# Design review: an antibody Fv against a PAS domain S-box protein

A tyrosine on a helix, with its broad ring and polar tip, is the most distinctive residue of this site on a PAS domain S-box protein. The site also takes in strands where hydrophobic side chains mix with glutamates.

Target sequence: MLELAVVMNAQGVVEEWTPPAVEFFGFSAEEAVGKSLGDLIVPEALRPYHDMGFKRYVQTRQAHCVGFVVEIEALHKDGRLVPIEMKILPTEASEDLLFQAHIRRLTPES

Starting Fv: VH: EVQLVESGGGLIQPGGSLRLSCAASGLTSSNSLMHWVRQAPGKGLEWVSVLVDEQLIKYADSVKGRFTISRNNSKNTLYLQMNSLRAEDTAIYYCARDKDFSSDSWGQGTLVTVSS VL: DIQMTQSPSSVSASVGDRVTITCRASQGINDWLAWYQQKPGKAPQLLIYAADELQSGVPPRFSGSGSGTDFTLTITSLQPEDFASYYCQQLNFLLPTTFGGGTKVEIK

Modelled complex:
């Protein structure tokens, strides 16, 4: 499948990095957990925009059912760019404010 | 303090080519996003192209296949190679640098006129 | 592409007036929106980024608001130097960025 999910906290720090995410991005769970998702998979020049946008989403509590949606060419560990859509939503039943990032590969145009 | 200076504009006939340059000084980050934005006489701003890095470049549909953005980091210079020019490409062309989530630095613009 | 619909296209106003300019995105753009001021013969200058963050040096009479699809620039007490054209821009860096059509603020 071209979809996967990872878990991060309100600061964008990865808390769960699934086996599909390892396969998709190349980072092991040991490499990813505890790191900023933006630092792992967002190109350096775009990180401030992603990070500020997510921070504002968390602070303003925009419509949670719509989520925070980003279309970006994400970084693989080996430096390759992979076009993705990332939709970030709060988890349903957490006392801690946690977010699930749903990631799918976008089909490249021919 | 960031300064951007565009050059290379002029009068050209349809079908011709021009190469615009944007010389940058005062940049504190080599990873800043660079844009070309144009403005036809009496009209609004139209985004043309962005260079995020050498592997991530985007173009407006109106110029795709005809214009090429590039950068020489050792000279701190952004380029726009414009081929197959048309009358509707007539505009002032600005370069702009993004920092802190916005285009906070702009050059003065260089005029490109495409006319018979 | 994300279309940005900016209104009004022009407004005639007097010094001291409150001026409101709106932009609407054809789809959600979070708060990735900037506002620019452009005086005749000059390059645009940044006023507001991230929908509501004032750029350094911009007078507090300028403010921005909105998120998602609907955004507003407000000038609470128009000054002589504010007669200019204003543009919004959405900043989605995977997709082409786009500008609103512009609003010319003219002296009455």
């Amino acid at each position: 499948m071209l979809e996967l999910a990872v878990v991060m906290n309100a600061q964008g720090v990865v808390e769960e990095w699934t086996p599909p995410a390892v396969e998709f991005f190349g980072f092991s769970a040991e490499e990813a957990v505890g790191k900023s998702l933006g630092d792992l998979i967002v190109p350096e020049a775009l990180r401030p925009y992603h990070d500020m946008g997510f921070k504002r989403y968390v602070q303003t509590r925009q419509a949670h059912c719509v989520g925070f949606v980003v279309e970006i060419e994400a970084l693989h560990k080996d430096g390759r760019l992979v076009p993705i859509e990332m939709k970030i939503l709060p988890t349903e039943a957490s006392e801690d404010l946690l977010f699930q990032a749903h990631i799918r590969r976008l089909t490249p145009e021919s | 303090e960031v300064q951007l200076v565009e050059s290379g504009g002029g009068l050209i006939q349809p079908g011709g080519s021009l190469r615009l340059s944007c010389a940058a000084s005062g940049l504190t980050s080599s990873n800043s996003l660079m844009h070309w934005v144009r403005q036809a006489p009496g009209k609004g701003l139209e985004w043309v192209s962005v260079l995020v890095d050498e592997q991530l470049i985007k173009y407006a549909d109106s110029v795709k296949g005809r214009f090429t953005i590039s950068r020489n980091n050792s000279k701190n210079t952004l380029y726009l190679q414009m081929n197959s020019l048309r009358a509707e490409d007539t505009a002032i062309y600005y370069c702009a640098r993004d920092k802190d989530f916005s285009s906070d630095s702009w050059g003065q613009g260089t005029l490109v006129t495409v006319s018979s | 592409d994300i279309q940005m619909t900016q209104s009004p296209s022009s407004v005639s106003a007097s010094v001291g007036d409150r001026v409101t300019i709106t932009c609407r995105a054809s789809q959600g753009i979070n708060d990735w929106l900037a506002w620019y001021q452009q005086k005749p013969g000059k390059a645009p200058q940044l006023l507001i980024y991230a929908a509501d963050e004032l750029q350094s040096g911009v007078p507090p009479r300028f403010s921005g608001s909105g998120s998602g699809t609907d955004f507003t620039l407000t000038i609470t007490s128009l000054q002589p130097e504010d007669f200019a054209s204003y543009y919004c821009q959405q900043l989605n860096f995977l997709l082409p960025t786009t500008f609103g059509g512009g609003t010319k603020v003219e002296i009455k």

Binder residues are marked HC (heavy chain) or LC (light chain), and unmarked residues belong to the target. Numbering runs sequentially along each chain. All structures and binding effects here are computed, and none is an experimental result.

## Step 1. HC Q55R + LC W32F + LC F93L

These changes add a positive charge to CDR-H2 and shrink aromatic residues in CDR-L1 and CDR-L3. The starting design cannot be placed reliably on the target, so the old contacts are unknown.

Predicted binding is improved, and all three changes are carried forward. HC R55 hydrogen-bonds to the G79 backbone, LC F32 rests against G53 and F68, and LC L93 meets the helical tyrosine, Y49. The smaller hydrophobic groups may fit better between helix and strand, though no single change can be credited.

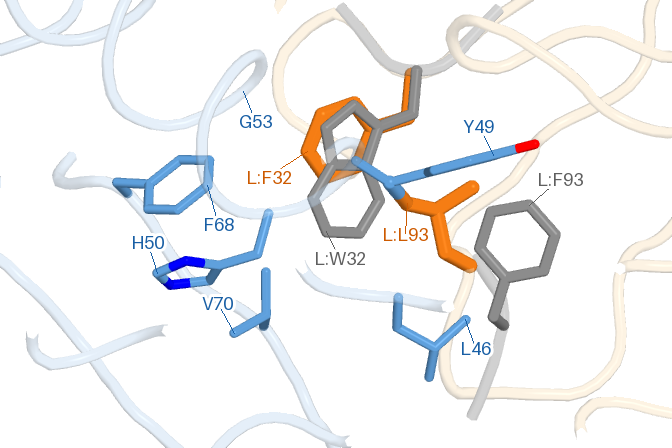
LC F93L + LC W32F near Y49, G53 and F68, with old side chains gray, new ones orange and target residues blue. Here and below, any dashes link polar atoms that lie close in one sampled model; the text goes by what most predictions agree on, which may be fewer bonds.

## Step 2. HC L33E + LC N92Q + LC L95W

HC L33 in CDR-H1 lies against L46 and Y49. In CDR-L3, LC N92 grazes V70 and E71, while LC L95 has no consistent contact.

The calculation strongly disfavors this variant, which is dropped. It has no dependable pose. Putting a carboxylate against a hydrophobic patch is a plausible cause, but the bulky tryptophan could also interfere.

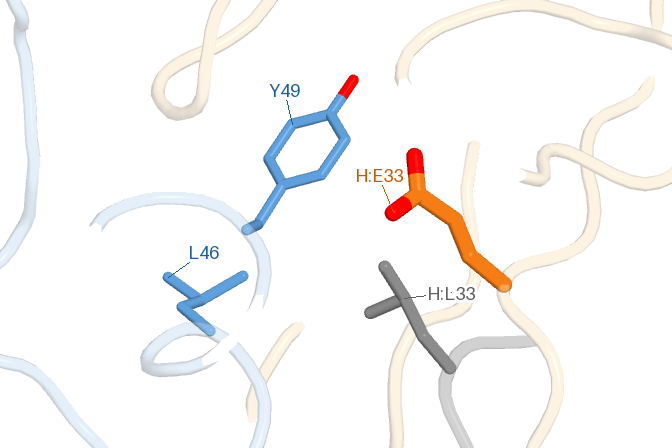
HC L33E beside L46 and Y49.

## Step 3. LC D31E

This change lengthens a CDR-L1 aspartate that forms a salt bridge with R56.

Predicted binding is essentially unchanged, and the aspartate stays. LC E31 pairs with R61 instead, and LC D52 also loses its bridge to R56. The new pairing may offset the losses, or these bridges may contribute little.

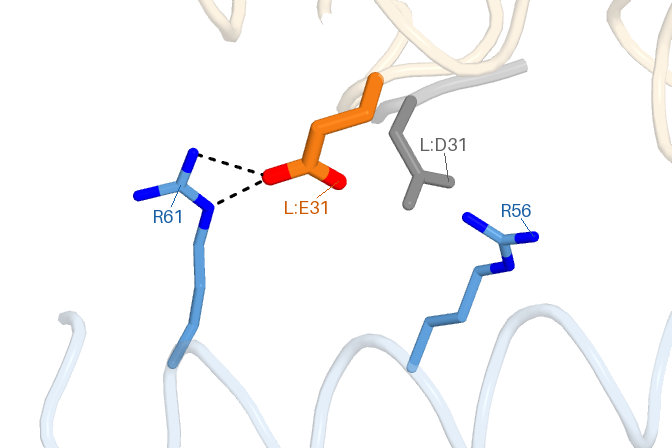
LC D31E with R56 and R61.

## Step 4. LC D31Q + LC N92V

LC D31, the partner of R56, loses its charge. LC N92, in light contact with V70 and E71, becomes branched and nonpolar.

The result is a poorer predicted binder and is set aside. Its placement is too uncertain to read contacts from. Since glutamate is tolerated at LC 31, losing the charge may matter, but the valine could equally be responsible.

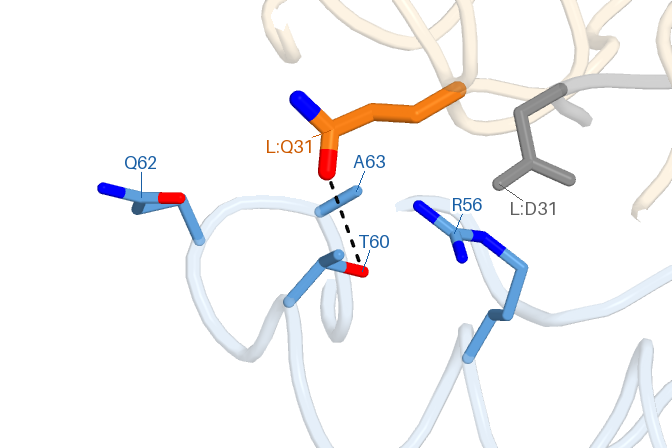
LC D31Q near R56, T60, Q62 and A63.

## Step 5. HC R55F + HC D100L + LC L93Y

HC R55 bonds to the G79 backbone, HC D100 in CDR-H3 touches M52, and LC L93 sits against Y49.

This variant is predicted to bind more weakly, so the step 1 design stands. No reliable pose emerges. Phenylalanine cannot supply the arginine's hydrogen bond, and tyrosine returns a ring to LC 93, as in the starting design. Either could hurt, as could losing the aspartate.

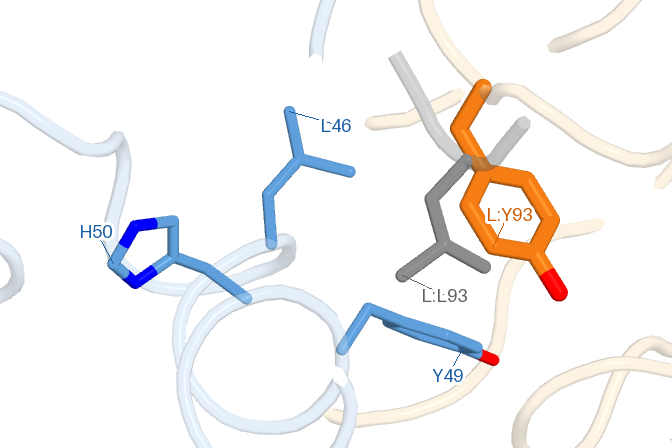
LC L93Y among L46, Y49 and H50.

## Step 6. HC D98S + LC L91F + LC P96R

HC D98 in CDR-H3 leans on Y49 and hydrogen-bonds to it through its own backbone. LC L91 and LC P96, both in CDR-L3, make no lasting target contact.

The calculation favors the combination, which becomes the best design so far. HC S98 keeps the backbone bond, LC F91 has no steady partner, and LC R96 forms a salt bridge with E109. That bridge may explain the gain, even though the like-charged LC D1 now lies near E109, but the three effects are not separated.

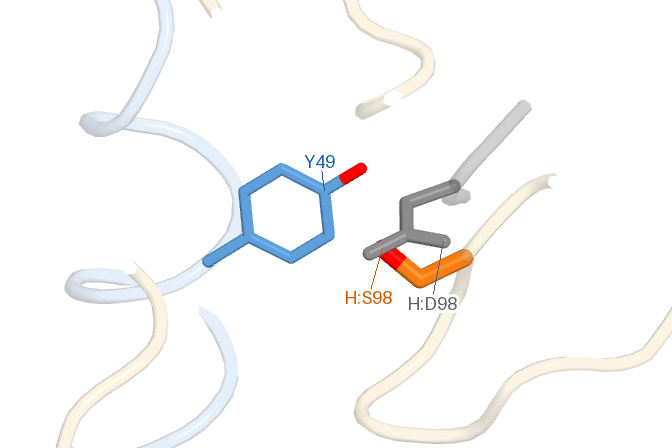
HC D98S next to Y49.

## Step 7. HC F101L

Leucine replaces a CDR-H3 ring that covers Y49, M52 and G53 on the helix.

Predicted binding stays about level, and phenylalanine is retained. The leucine still reaches Y49 and M52 but not G53, which suggests that hydrophobic cover of the first two matters more than aromaticity.

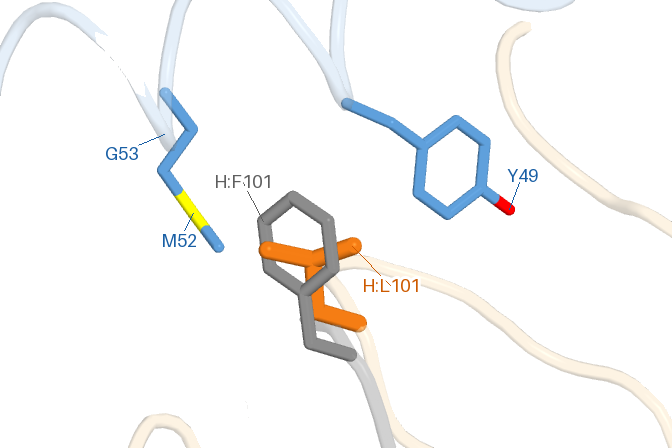
HC F101L against Y49, M52 and G53.

## Step 8. LC L95G

In the best design so far, LC L95 in CDR-L3 touches L46. Glycine removes its side chain.

The variant is a better predicted binder and is kept. LC G95 has no stable contact itself, but LC L93 gains H50 and V70, and HC L33 gains A45. Less bulk or a freer backbone probably lets the surrounding loops settle closer to the target.

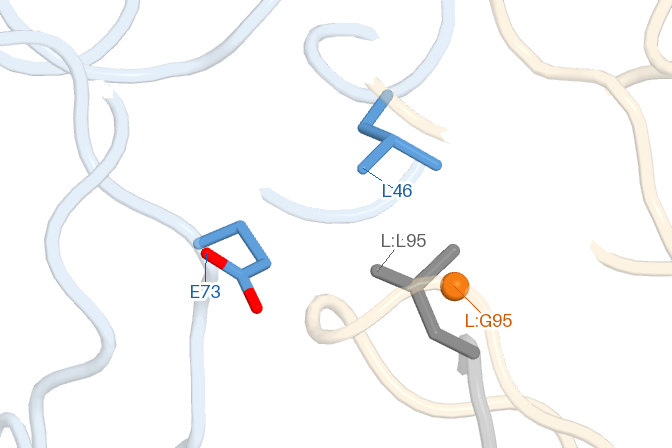
LC L95G near L46 and E73.

## Step 9. LC L94F

LC L94 in CDR-L3 lies along the strand residues E71, I72 and E73, and shares a main-chain hydrogen bond with E71.

With phenylalanine, predicted binding is reduced, so leucine stays. The ring touches only I72, and both LC 94 and LC L93 lose their backbone bonds to E71. LC F32 leaves V70 and HC L33 leaves A45, while HC R55 picks up L81 and HC L56 picks up P43. The larger residue seems to pry the loop from the strand, at a cost the new contacts do not repay.

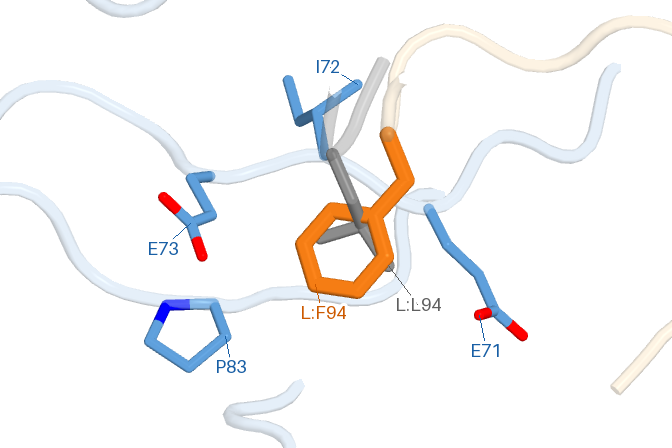
LC L94F with E71, I72, E73 and P83.

## Step 10. HC R55L + HC D100L + LC L94I

HC R55 holds its bond to G79, HC D100 now only brushes P48 and Y49, and LC L94 pairs with the strand at E71.

Predicted binding is sharply reduced, and the changes are discarded. The variant cannot be placed with confidence. Leucine cannot make the side-chain bond to G79, and isoleucine's branch near the backbone might disturb the fit along the strand. HC D100L also appears in step 5 and remains a suspect.

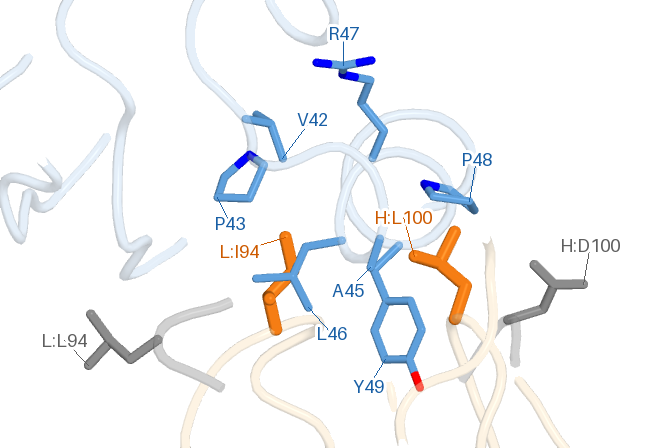
LC L94I + HC D100L laid onto the earlier design's pose, with target residues including L46, P48 and Y49.

## Step 11. HC D100E + LC N92W

Both residues being enlarged have marginal contacts, HC D100 with P48 and Y49, and LC N92 with E71.

This is a far poorer predicted binder, and neither change is kept. With no trustworthy pose, the contacts offer no explanation. Tryptophan may crowd the neighboring strand pairing, or the short polar originals may help shape their loops.

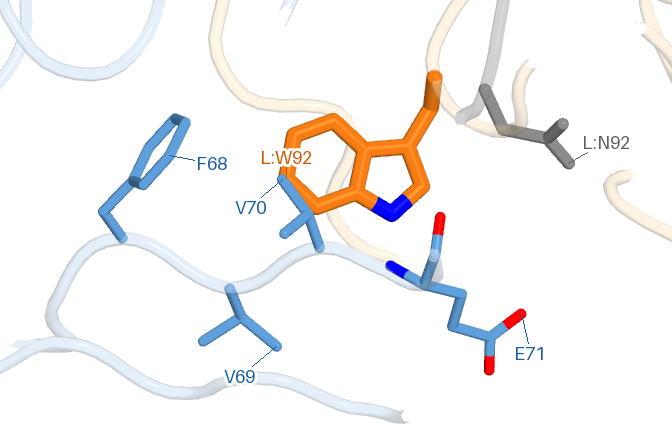
LC N92W laid onto the earlier design's pose beside F68, V69, V70 and E71.

## Step 12. LC N30S + LC F91Y + LC L93M

LC N30 in CDR-L1 touches F68 and hydrogen-bonds to the V69 backbone, and LC F91 now meets Y49. LC L93 nestles among Y49, H50, V70 and I72, with main-chain bonds to E71 and E73.

The set is heavily disfavored by the calculation, leaving the step 8 design in place. Its binding mode is unresolved. Serine may fall short of V69, the added hydroxyl may lack a partner, and methionine may fit less snugly than leucine.

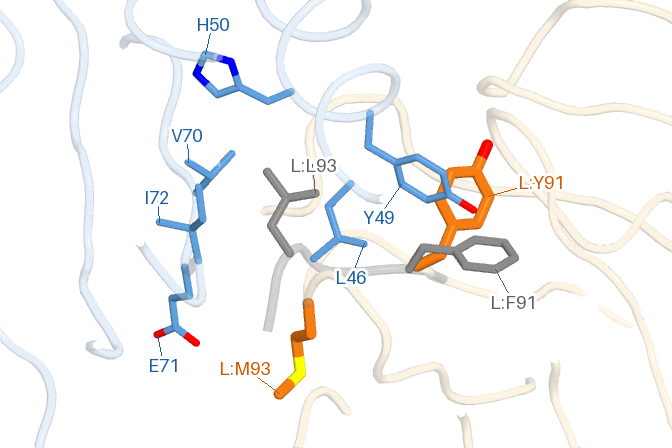
LC L93M + LC F91Y laid onto the earlier design's pose near Y49, H50, V70 and I72.

## Step 13. HC F101Y + LC F32Y + LC R96G

HC F101 contacts Y49 and M52, LC F32 contacts G53, F68 and V70, and LC R96 pairs with E109.

The variant is predicted to bind much more weakly and is not taken up. No clear pose is found. Glycine cannot form the salt bridge, and hydroxyl groups may be costly to bury against these mostly nonpolar surfaces. The share of each is unknown.

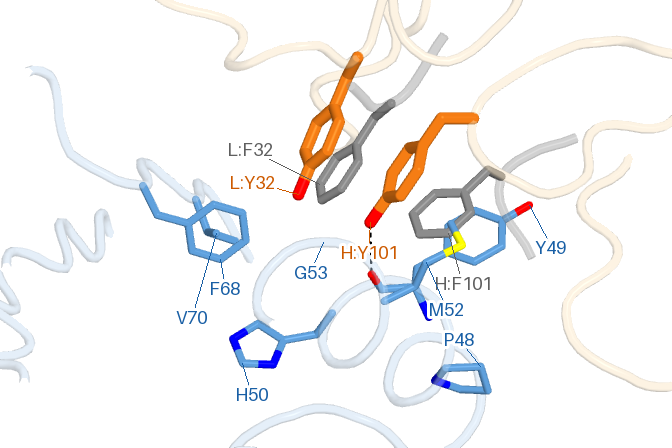
HC F101Y + LC F32Y near Y49, M52, G53, F68 and V70.

## Step 14. HC N31T + HC L56P

HC N31 in CDR-H1 skims A45, while HC L56 in CDR-H2 rests on E73 and L81.

Predicted binding is greatly reduced, and both originals stay. The pose shifts, leaving HC P56 without steady contact and HC T31 just reaching P48 and Y49. HC R55 trades G79 for a salt bridge with E73, HC V52 gains A45, and HC L33 loses A45 and L46. Proline may distort CDR-H2, although it is not tested alone.

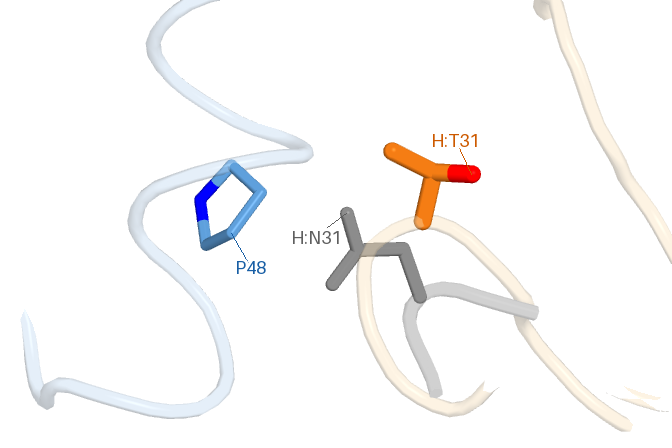
HC N31T near P48, with the old binder laid onto the new pose.

## Step 15. HC S102G + LC D52S

HC S102 in CDR-H3 makes glancing contact with Y49, and LC D52 in CDR-L2 forms a salt bridge with R56.

The variant is predicted to bind more tightly, and both changes are kept. Neither new residue holds a target contact, but HC N31 now sits against A45 and LC F91 gains L46. As in step 8, trimming may allow closer seating elsewhere, although either change could be responsible.

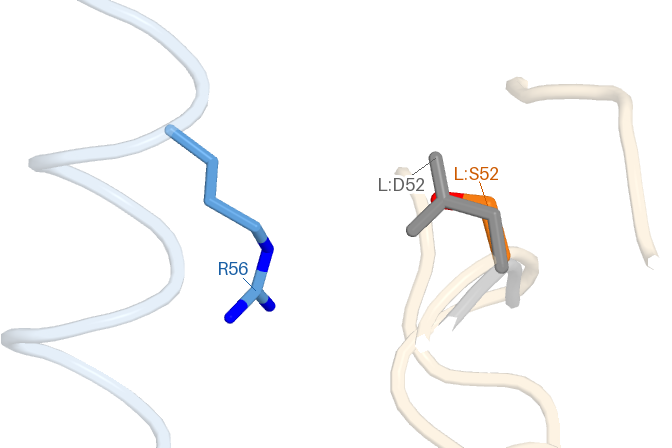
LC D52S beside R56.

## What this target wants from a binder

The step 15 design, which combines the changes of steps 1, 6, 8 and 15, is the best overall. It is a far better predicted binder than the start, with moderate confidence in its modelled interface.

Final Fv: VH: EVQLVESGGGLIQPGGSLRLSCAASGLTSSNSLMHWVRQAPGKGLEWVSVLVDERLIKYADSVKGRFTISRNNSKNTLYLQMNSLRAEDTAIYYCARSKDFGSDSWGQGTLVTVSS VL: DIQMTQSPSSVSASVGDRVTITCRASQGINDFLAWYQQKPGKAPQLLIYAASELQSGVPPRFSGSGSGTDFTLTITSLQPEDFASYYCQQFNLLGRTTFGGGTKVEIK

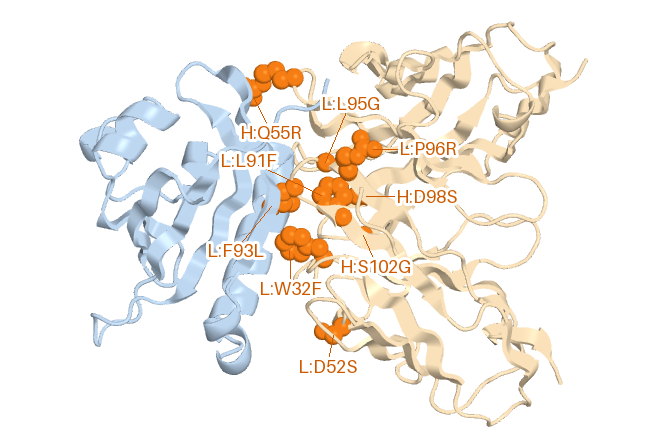
The whole final complex, with the target pale blue, the binder pale orange and side chains that differ from the start as orange spheres.

The predictions favor hydrophobic cover around Y49, supplied by HC L33, HC F101, LC F91 and LC L93, with HC L33 and LC F91 also reaching L46. Leucine serves about as well as phenylalanine at HC 101. They also favor CDR-L3 pairing its backbone with E71 and E73, using leucines at LC 93 and LC 94 followed by glycine. Along the same strand, LC F32 covers F68 and V70, and LC N30 bonds to V69.

Around this core, the favored design places the positive HC K58 and LC R96 by the glutamates, the first bridging E73 and E109 and the second E109. HC R55 bonds to G79, HC S30 bonds to E44, and HC L56 covers L81. Either acidic residue suits LC 31, while the bridge from LC 52 to R56 appears dispensable.

The clearest predicted penalties, each tested alone, are phenylalanine at LC 94 and leucine in place of glycine at LC 95. Combined changes suggest, less firmly, avoiding charge at HC 33, proline at HC 56, nonpolar residues at HC 55 and hydroxyls on the interface phenylalanines. HC D100 and LC N92 deserve caution despite their slight contacts, since every variant that replaces either is a poorer predicted binder.